# Antibody Fv designs against the copper chaperone CopA(Z)

The target was CopA(Z), the soluble copper chaperone isoform of the copper-exporting P-type ATPase from Enterobacterales.

Target sequence: MSQTIDLTLDGLSCGHCVKRVKESLEQRPDVEQADVSITEAHVTGTASAEQLIETIKQAGYDASVSHPKG

Starting Fv: VH: QVQLKESGPGLVAPSQSLSITCTVSGFSLTSYLIHWVRQPPGKGLEWLGVIYLFGSTTYNSALMSRLSINRDNSKSQVFLKLNSLQTDDTAIYYCARANDDDYVPLHYWGQGTLVTVSA VL: DIQMTQSPASLSASVGETVTITCRASENIDGELAWYQHKQGKSPQLLVYNADNLAEGVPSRFSGSGSGTQFSLKINSLQPEDFGSYYCQHYYDEIQTFGGGTKLEIK

Here is the predicted structure of the unmutated complex.
């Protein structure tokens, strides 16, 4: 079932960093769309949060699931 | 309202260390990167480094052996430390933040604090 | 590290003139470039981001252009408040350098 997962990103401060992460995520067959900034990623598809975070780590960065402020 | 304010020692002797505090308000350090920039008198802007959301850092290549950036999220403070000071470290020091979410360039700046390194 | 070469280093112009400042990157930075205005005694002010997007509140007489390695800031119909220093900065890679600056003075 397709869903959007919100991630907080770490280690990005540049445009090339954003492109690298977006490309790595969108290369996954279980990712439909990735909206990436220097601080956040909003990823739509069927991949799990753990799979997305691992992809980001393999690209050289870090990520965690975003915590909503309640 | 987003605000940043630098507080530094004013005058420091060579070979000692410089410590500057950037106190922020109107946002959380867990959501925005903080950059440091300086301007020596009569010279241009020099990027010093950045602290990321999880506390890691990247520094200017020429200064990385002497420079460290740390923070205390609960106090909304970011700290710049520069060791082994030389007179050419005299500058106005700024902390800065990008605009909201997707802006990378530095939109919010502190007022700056002058640090003079003199014997 | 990517070097930013900014020219001219200084420029004299009269109110009402149009000026152009250029910035060259030592390697491709796509459009990841900002322009700042810095007046004596003030904090730097963002003018343009992503090469050609005007920052909020910046007068429309400012415009940016370029991509790859060549970039320009154009200021149409100079006003007295436009005199000061201008800097480009790339943010293509993690180490983000400024150009050397252009001092714009009244003629």
């Amino acid at each position: 079932m397709s869903q959007t997962i919100d991630l907080t990103l770490d280690g990005l401060s540049c445009g090339h960093c954003v492109k690298r992460v977006k490309e790595s995520l969108e290369q996954r067959p279980d990712v439909e769309q990735a909206d990436v900034s220097i601080t956040e990623a909003h990823v739509t598809g069927t991949a799990s949060a753990e799979q997305l975070i691992e992809t980001i780590k393999q690209a050289g960065y870090d990520a965690s699931v975003s915590h909503p402020k309640g | 309202q987003v605000q940043l304010k630098e507080s530094g020692p004013g005058l420091v002797a060579p070979s000692q260390s410089l410590s500057i505090t950037c106190t922020v308000s109107g946002f959380s350090l867990t959501s925005y990167l903080i950059h440091w920039v300086r301007q020596p008198p009569g010279k241009g802007l020099e990027w010093l480094g950045v602290i990321y959301l999880f506390g890691s850092t990247t520094y200017n290549s020429a200064l990385m052996s002497r420079l460290s950036i740390n923070r205390d999220n609960s106090k909304s403070q970011v700290f710049l430390k520069l060791n082994s000071l030389q007179t050419d470290d005299t500058a106005i020091y700024y902390c800065a933040r990008a605009n909201d979410d997707d802006y990378v360039p530095l939109h919010y700046w502190g007022q700056g604090t002058l640090v003079t390194v003199s014997a | 590290d990517i070097q930013m070469t900014q020219s001219p280093a200084s420029l004299s112009a009269s109110v009402g003139e149009t000026v152009t400042i250029t910035c060259r990157a030592s390697e491709n930075i796509d459009g990841e470039l900002a322009w700042y205005q810095h007046k004596q005694g003030k904090s730097p002010q963002l003018l343009v981001y992503n090469a050609d997007n005007l920052a909020e509140g910046v007068p429309s007489r400012f415009s940016g252009s370029g991509s790859g390695t060549q970039f320009s800031l154009k200021i149409n119909s100079l006003q007295p408040e436009d005199f000061g220093s201008y800097y480009c900065q790339h943010y293509y890679d993690e180490i983000q350098t400024f150009g050397g600056g252009t001092k714009l003075e009244i003629k």

The site covered the G11–C14 loop, the helix beginning at G15, the S37–T39 loop and neighbouring strands. Initially, CDR-H2 lay against target D10–S13, CDR-H3 reached I38, and the light chain met S13, G15 and H16.

Residues are numbered sequentially along each chain, and each round was compared with the parent, the best design up to then. All structures and binding effects here are model predictions, not experimental findings.

## CDR-H3 and the cysteine pair

Round 1 modified the binder through heavy-chain D101S and light-chain E94P, and its predicted affinity rose. In CDR-H3, D101 had sat near the like-charged target E40, whereas S101 formed a backbone hydrogen bond with T39. In CDR-L3, E94 had only grazed the target, while P94 packed against C14 and C17. Less repulsion and closer nonpolar packing may both have helped, and both substitutions were kept.

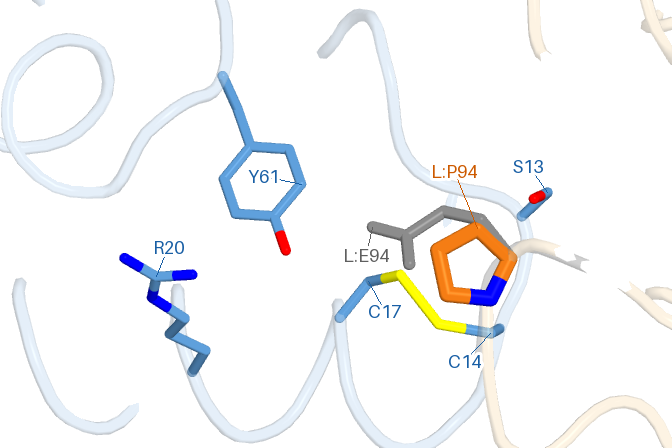
Light-chain E94P near target C14 and C17, with the old side chain gray, the new one orange and target residues blue. Throughout, dashed lines are the polar contacts of just the one model drawn; some don't hold up in repeat predictions, and the text doesn't count them.

In round 2, predicted affinity following heavy-chain T57A, D102Y and V104P turned out far higher. D102 had rested on target S37; Y102 kept that contact and also packed against and hydrogen-bonded to D35, a partner better suited to a hydroxyl than to another acid. P104 retained the valine's contact with I38 but not S13, and position 57 made no steady contact either way.

Heavy-chain S101 exchanged its T39 bond for bonds to S37 and the I38 backbone, while heavy-chain S56 lost its bond to D10. Proline may have helped shape CDR-H3, though no substitution was isolated. All three were carried forward.

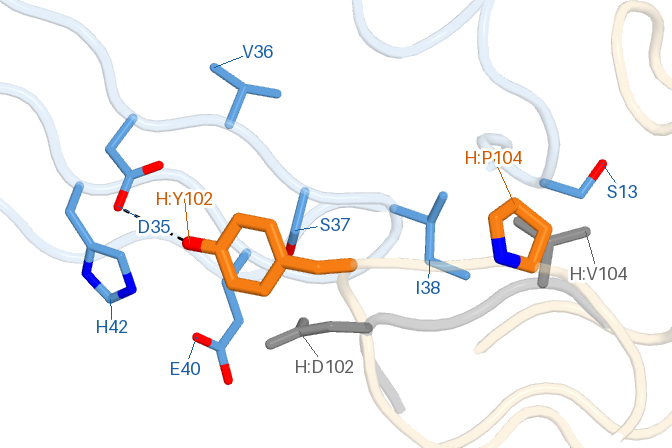
Heavy-chain D102Y and V104P near target D35, S37 and I38.

## The D10 strand and the H16 helix

Per the model, binding after heavy-chain L53I and Y102M and light-chain D93K moved sharply downward in round 3. I53 preserved the leucine's contacts with target D10 and T39. M102, lacking a hydroxyl, touched S37 but lost D35, and K93 gave up the aspartate's hydrogen bond to H16. Either loss could have contributed, and the parent stayed.

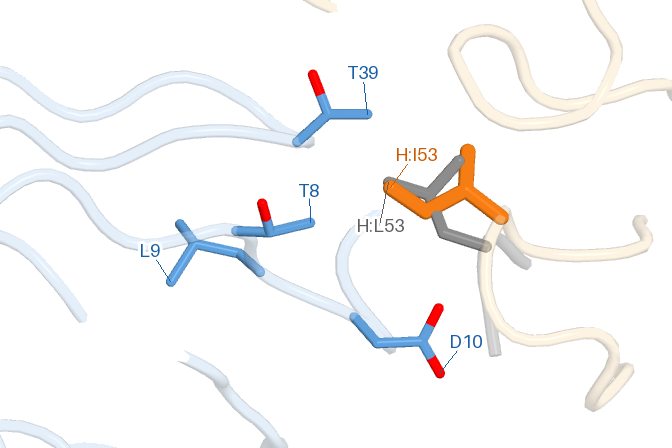
Heavy-chain L53I beside target D10 and T39.

Grafting light-chain D93N onto the parent in round 4 left its predicted grip about the same, and it was not kept. N93 merely brushed target C14 and H16. The H16 hydrogen bond therefore seemed dispensable, and its loss alone was unlikely to explain round 3.

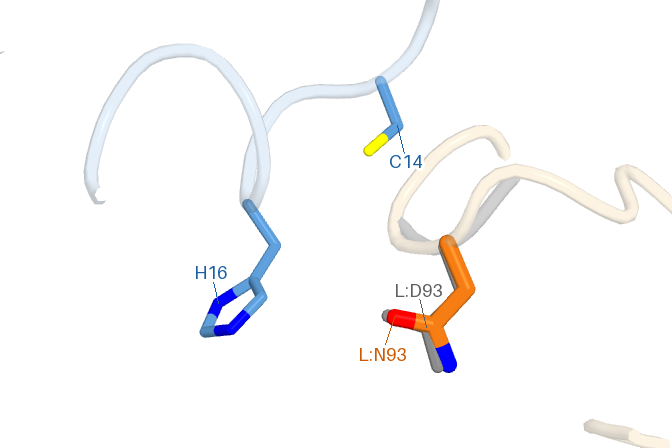
Light-chain D93N beside target C14 and H16.

Round 5 tried heavy-chain S31R, S56Y and P104N with light-chain Y92S, which greatly worsened predicted binding. In the parent, S31 and S56 had skimmed target T39 and D10, P104 had packed on I38, and Y92 had lain against H16 with a backbone hydrogen bond. Small polar replacements for the proline and tyrosine may have sacrificed packing, but the variant could not be placed reliably and was dropped.

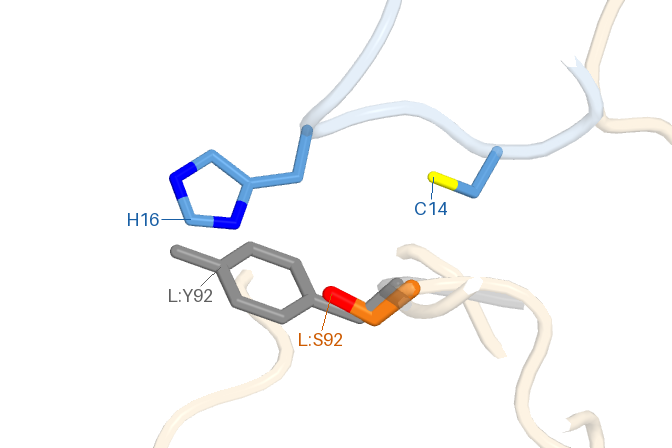
Light-chain Y92S near target C14 and H16, with the variant laid onto the parent's pose.

It was through light-chain E32F that round 6 modified the binder, and its computed affinity rose. This CDR-L1 glutamate had hardly reached target G15, whereas phenylalanine packed on G15 and K19. Glycine leaves the helix backbone exposed, which probably suited a flat ring. The variant became the parent.

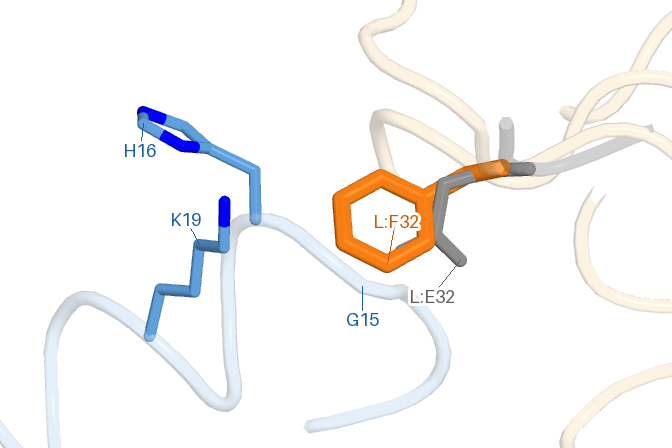
Light-chain E32F beside target G15, H16 and K19.

## The S13 loop and CDR-H1

Predicted affinity following light-chain Q96F in round 7 was essentially unchanged. Glutamine had hydrogen-bonded to the target S13 backbone; phenylalanine instead packed on S13 and C14, and heavy-chain Y52 also lost its bond to S13. The packing apparently just offset the lost bonds, and the parent was retained.

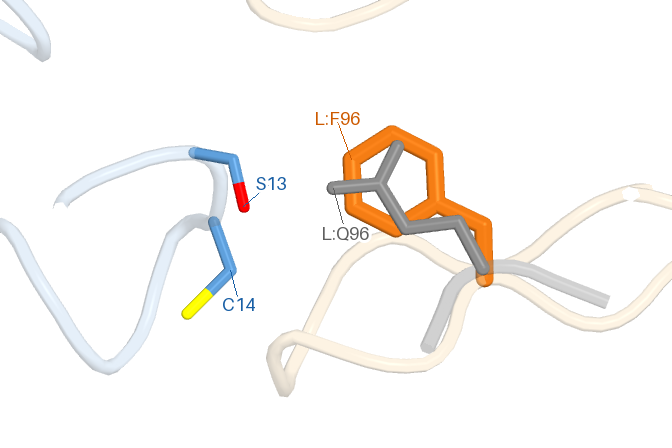
Light-chain Q96F beside target S13 and C14.

In round 8, modelled binding after heavy-chain I34V moved neither up nor down appreciably. Neither side chain at this CDR-H1 position steadily touched the target, and the substitution was not adopted.

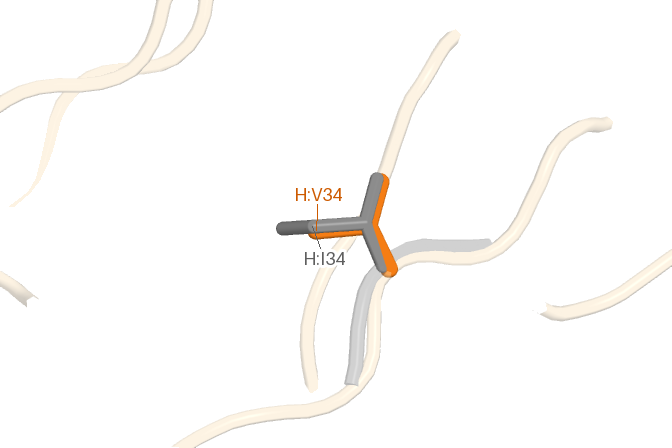
Heavy-chain I34V, with no target residue close enough to draw.

Grafting heavy-chain L33F and Y102R and light-chain D93F onto the parent in round 9 greatly loosened its predicted grip. F33 spread from the leucine's contact with target S13 onto G11 and L12, while heavy-chain Y52 lost L12. R102 left D35 and S37 for I38, and heavy-chain S101 lost its S37 bond. F93 packed on H16, where the aspartate had by then only grazed C14. The added aromatic contacts may have come at the cost of the established fit, and the variant was discarded.

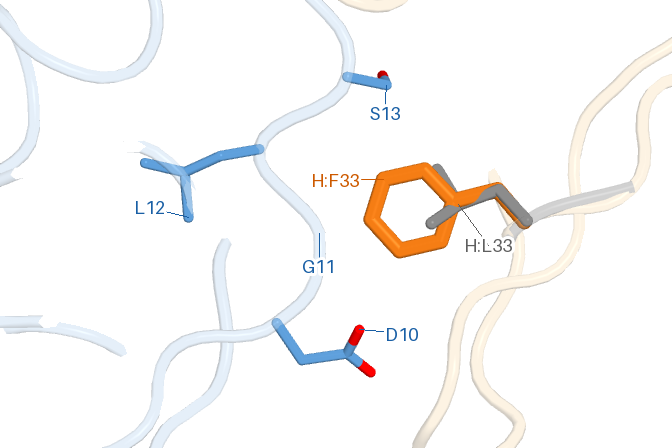
Heavy-chain L33F near target G11, L12 and S13, with the parent laid onto the variant's pose.

Round 10 combined heavy-chain S31D and I34V with light-chain I95L, which left predicted binding about level. S31 had brushed target T39 and K69, and D31 formed a salt bridge with K69; the other positions stayed out of steady contact. A bridge to a lysine near the chain's end, probably exposed and mobile, seemed worth little. None was kept.

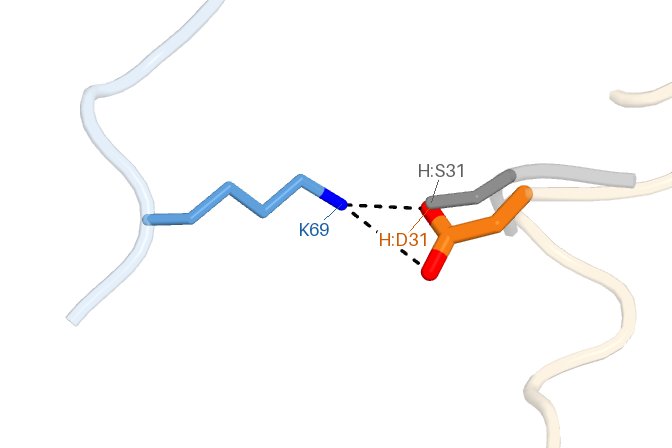
Heavy-chain S31D beside target K69.

## Both flanks of the site

Round 11 modified the binder through heavy-chain Y52N and S101D and light-chain F32L, and its predicted affinity fell steeply. In the parent, Y52 had covered target G11–S13, S101 had held S37–T39, and F32 had packed on G15 and K19. Removing those rings and returning an acid near E40 were plausible costs, but no dependable pose emerged to check this. The parent stood.

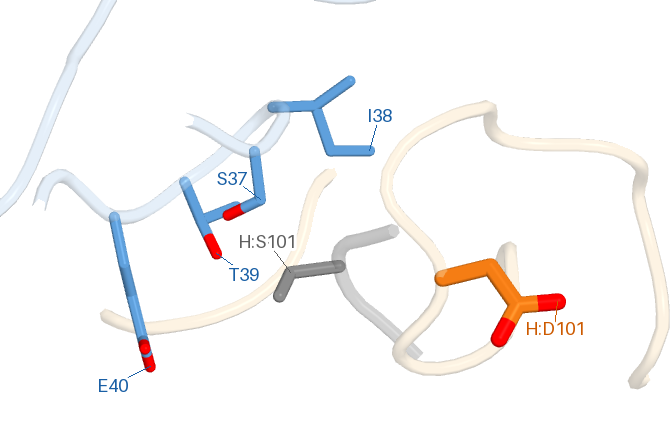
Heavy-chain S101D near target S37–E40, with the variant laid onto the parent's pose.

In round 12, computed affinity following heavy-chain S31L and light-chain D30Y, Y92H and P94I turned out far lower. S31 had been marginal, but D30 had formed a salt bridge with target K19, Y92 had held H16, and P94 had packed on C14. Disturbing these light-chain contacts together may have been too much, although the pose was too uncertain to show it. The set was dropped.

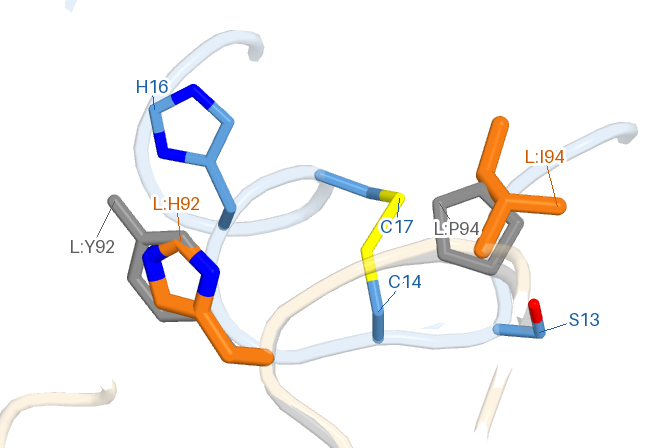
Light-chain Y92H and P94I near target C14, H16 and C17.

## CDR-H3, CDR-H2 and CDR-L3

Per the model, binding after heavy-chain N99A, Y103I and H107Y and light-chain Q96F moved upward in round 13. None of these CDR-H3 positions steadily touched the target before or after, though heavy-chain P104 regained packing on I38. F96 again traded the S13 backbone bond for packing on S13 and C14, and heavy-chain Y52 lost contact with S13.

Since Q96F alone had been neutral, the gain probably required something among the heavy-chain substitutions, perhaps acting on loop shape; direct contacts did not explain it. All four entered the parent.

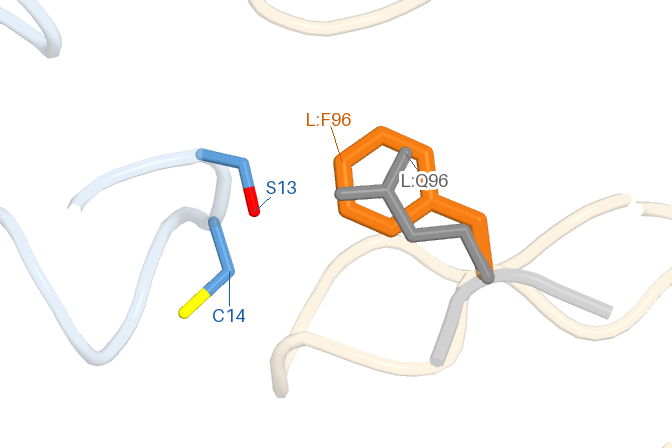
Light-chain Q96F against target S13 and C14.

Grafting heavy-chain F54W and Y102R onto the parent in round 14 left its predicted grip much the same. In CDR-H2, W54 kept target D10 and D62 but exchanged T8 for A63 and S64. R102 replaced the tyrosine's hydrogen bond and packing with a salt bridge to D35. Light-chain Y92 gained a bond to H16, while heavy-chain P104 lost I38. Arginine thus seemed tolerable here, where it reached D35 as it had not in round 9. Neither substitution was kept.

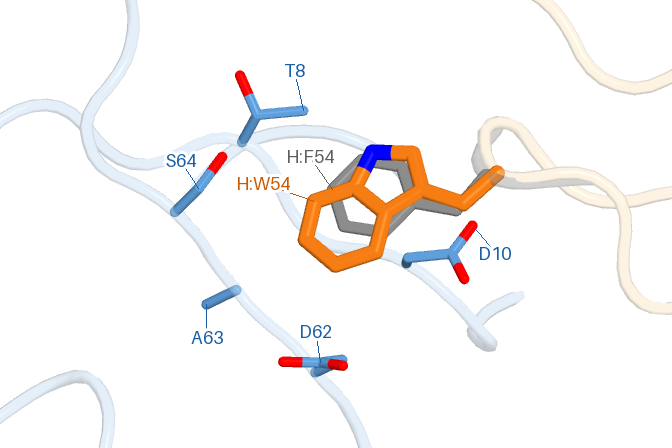
Heavy-chain F54W near target T8, D10 and D62–S64.

Round 15 tried light-chain P94Y and F96S, which worsened predicted binding. Y94 only grazed target S13 and C14, giving up the proline's packing on C14, and S96 lost steady contact altogether. Uncovering this patch was the likely cost, and the parent remained.

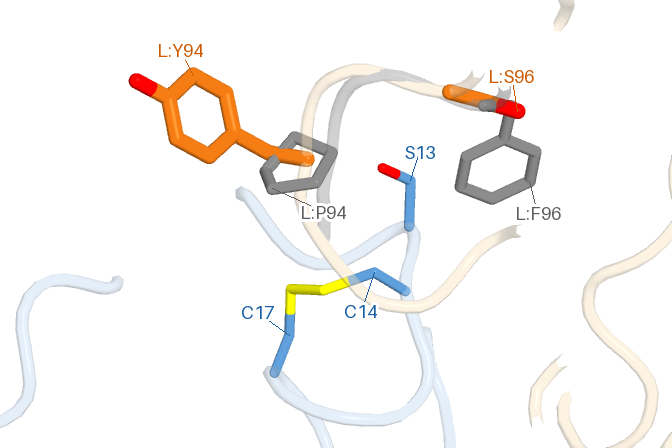
Light-chain P94Y and F96S near target S13, C14 and C17.

## The whole interface

The best design came from round 13, with a confidently modelled interface and far better predicted binding than the start. It carried heavy-chain T57A, N99A, D101S, D102Y, Y103I, V104P and H107Y, and light-chain E32F, E94P and Q96F.

Final Fv: VH: QVQLKESGPGLVAPSQSLSITCTVSGFSLTSYLIHWVRQPPGKGLEWLGVIYLFGSATYNSALMSRLSINRDNSKSQVFLKLNSLQTDDTAIYYCARAADSYIPPLYYWGQGTLVTVSA VL: DIQMTQSPASLSASVGETVTITCRASENIDGFLAWYQHKQGKSPQLLVYNADNLAEGVPSRFSGSGSGTQFSLKINSLQPEDFGSYYCQHYYDPIFTFGGGTKLEIK

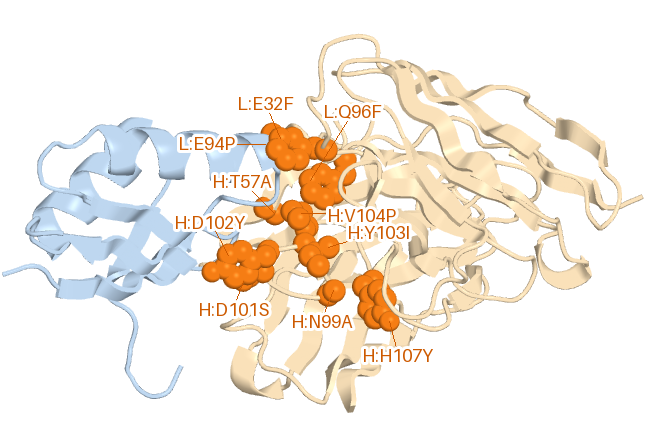
The final complex, with the target pale blue, the binder pale orange and side chains that differ from the start as orange spheres.

On the heavy chain, the predictions favored a small, neutral hydrogen-bonding residue at 101 for target S37–T39, a donor at 102 that reaches D35, and proline at 104 against I38. L33, Y52, L53 and an aromatic at 54 covered target D10–S13, with backbone hydrogen bonds to D10.

On the light chain, they favored a ring at 32 over target G15, the clearest single gain, and proline at 94 against C14. Position 96 accepted glutamine or phenylalanine at S13. The Y91 and Y92 backbone bonds to G15 and H16 and the D30 bridge to K19 appeared worth preserving.

The predictions argued against acids at heavy-chain 101 and 102, stripping rings from the interface, and uncovering C14, though these lessons came from combined substitutions. Peripheral polar contacts, such as heavy-chain 31 to K69 or light-chain 93 to H16, appeared to matter little.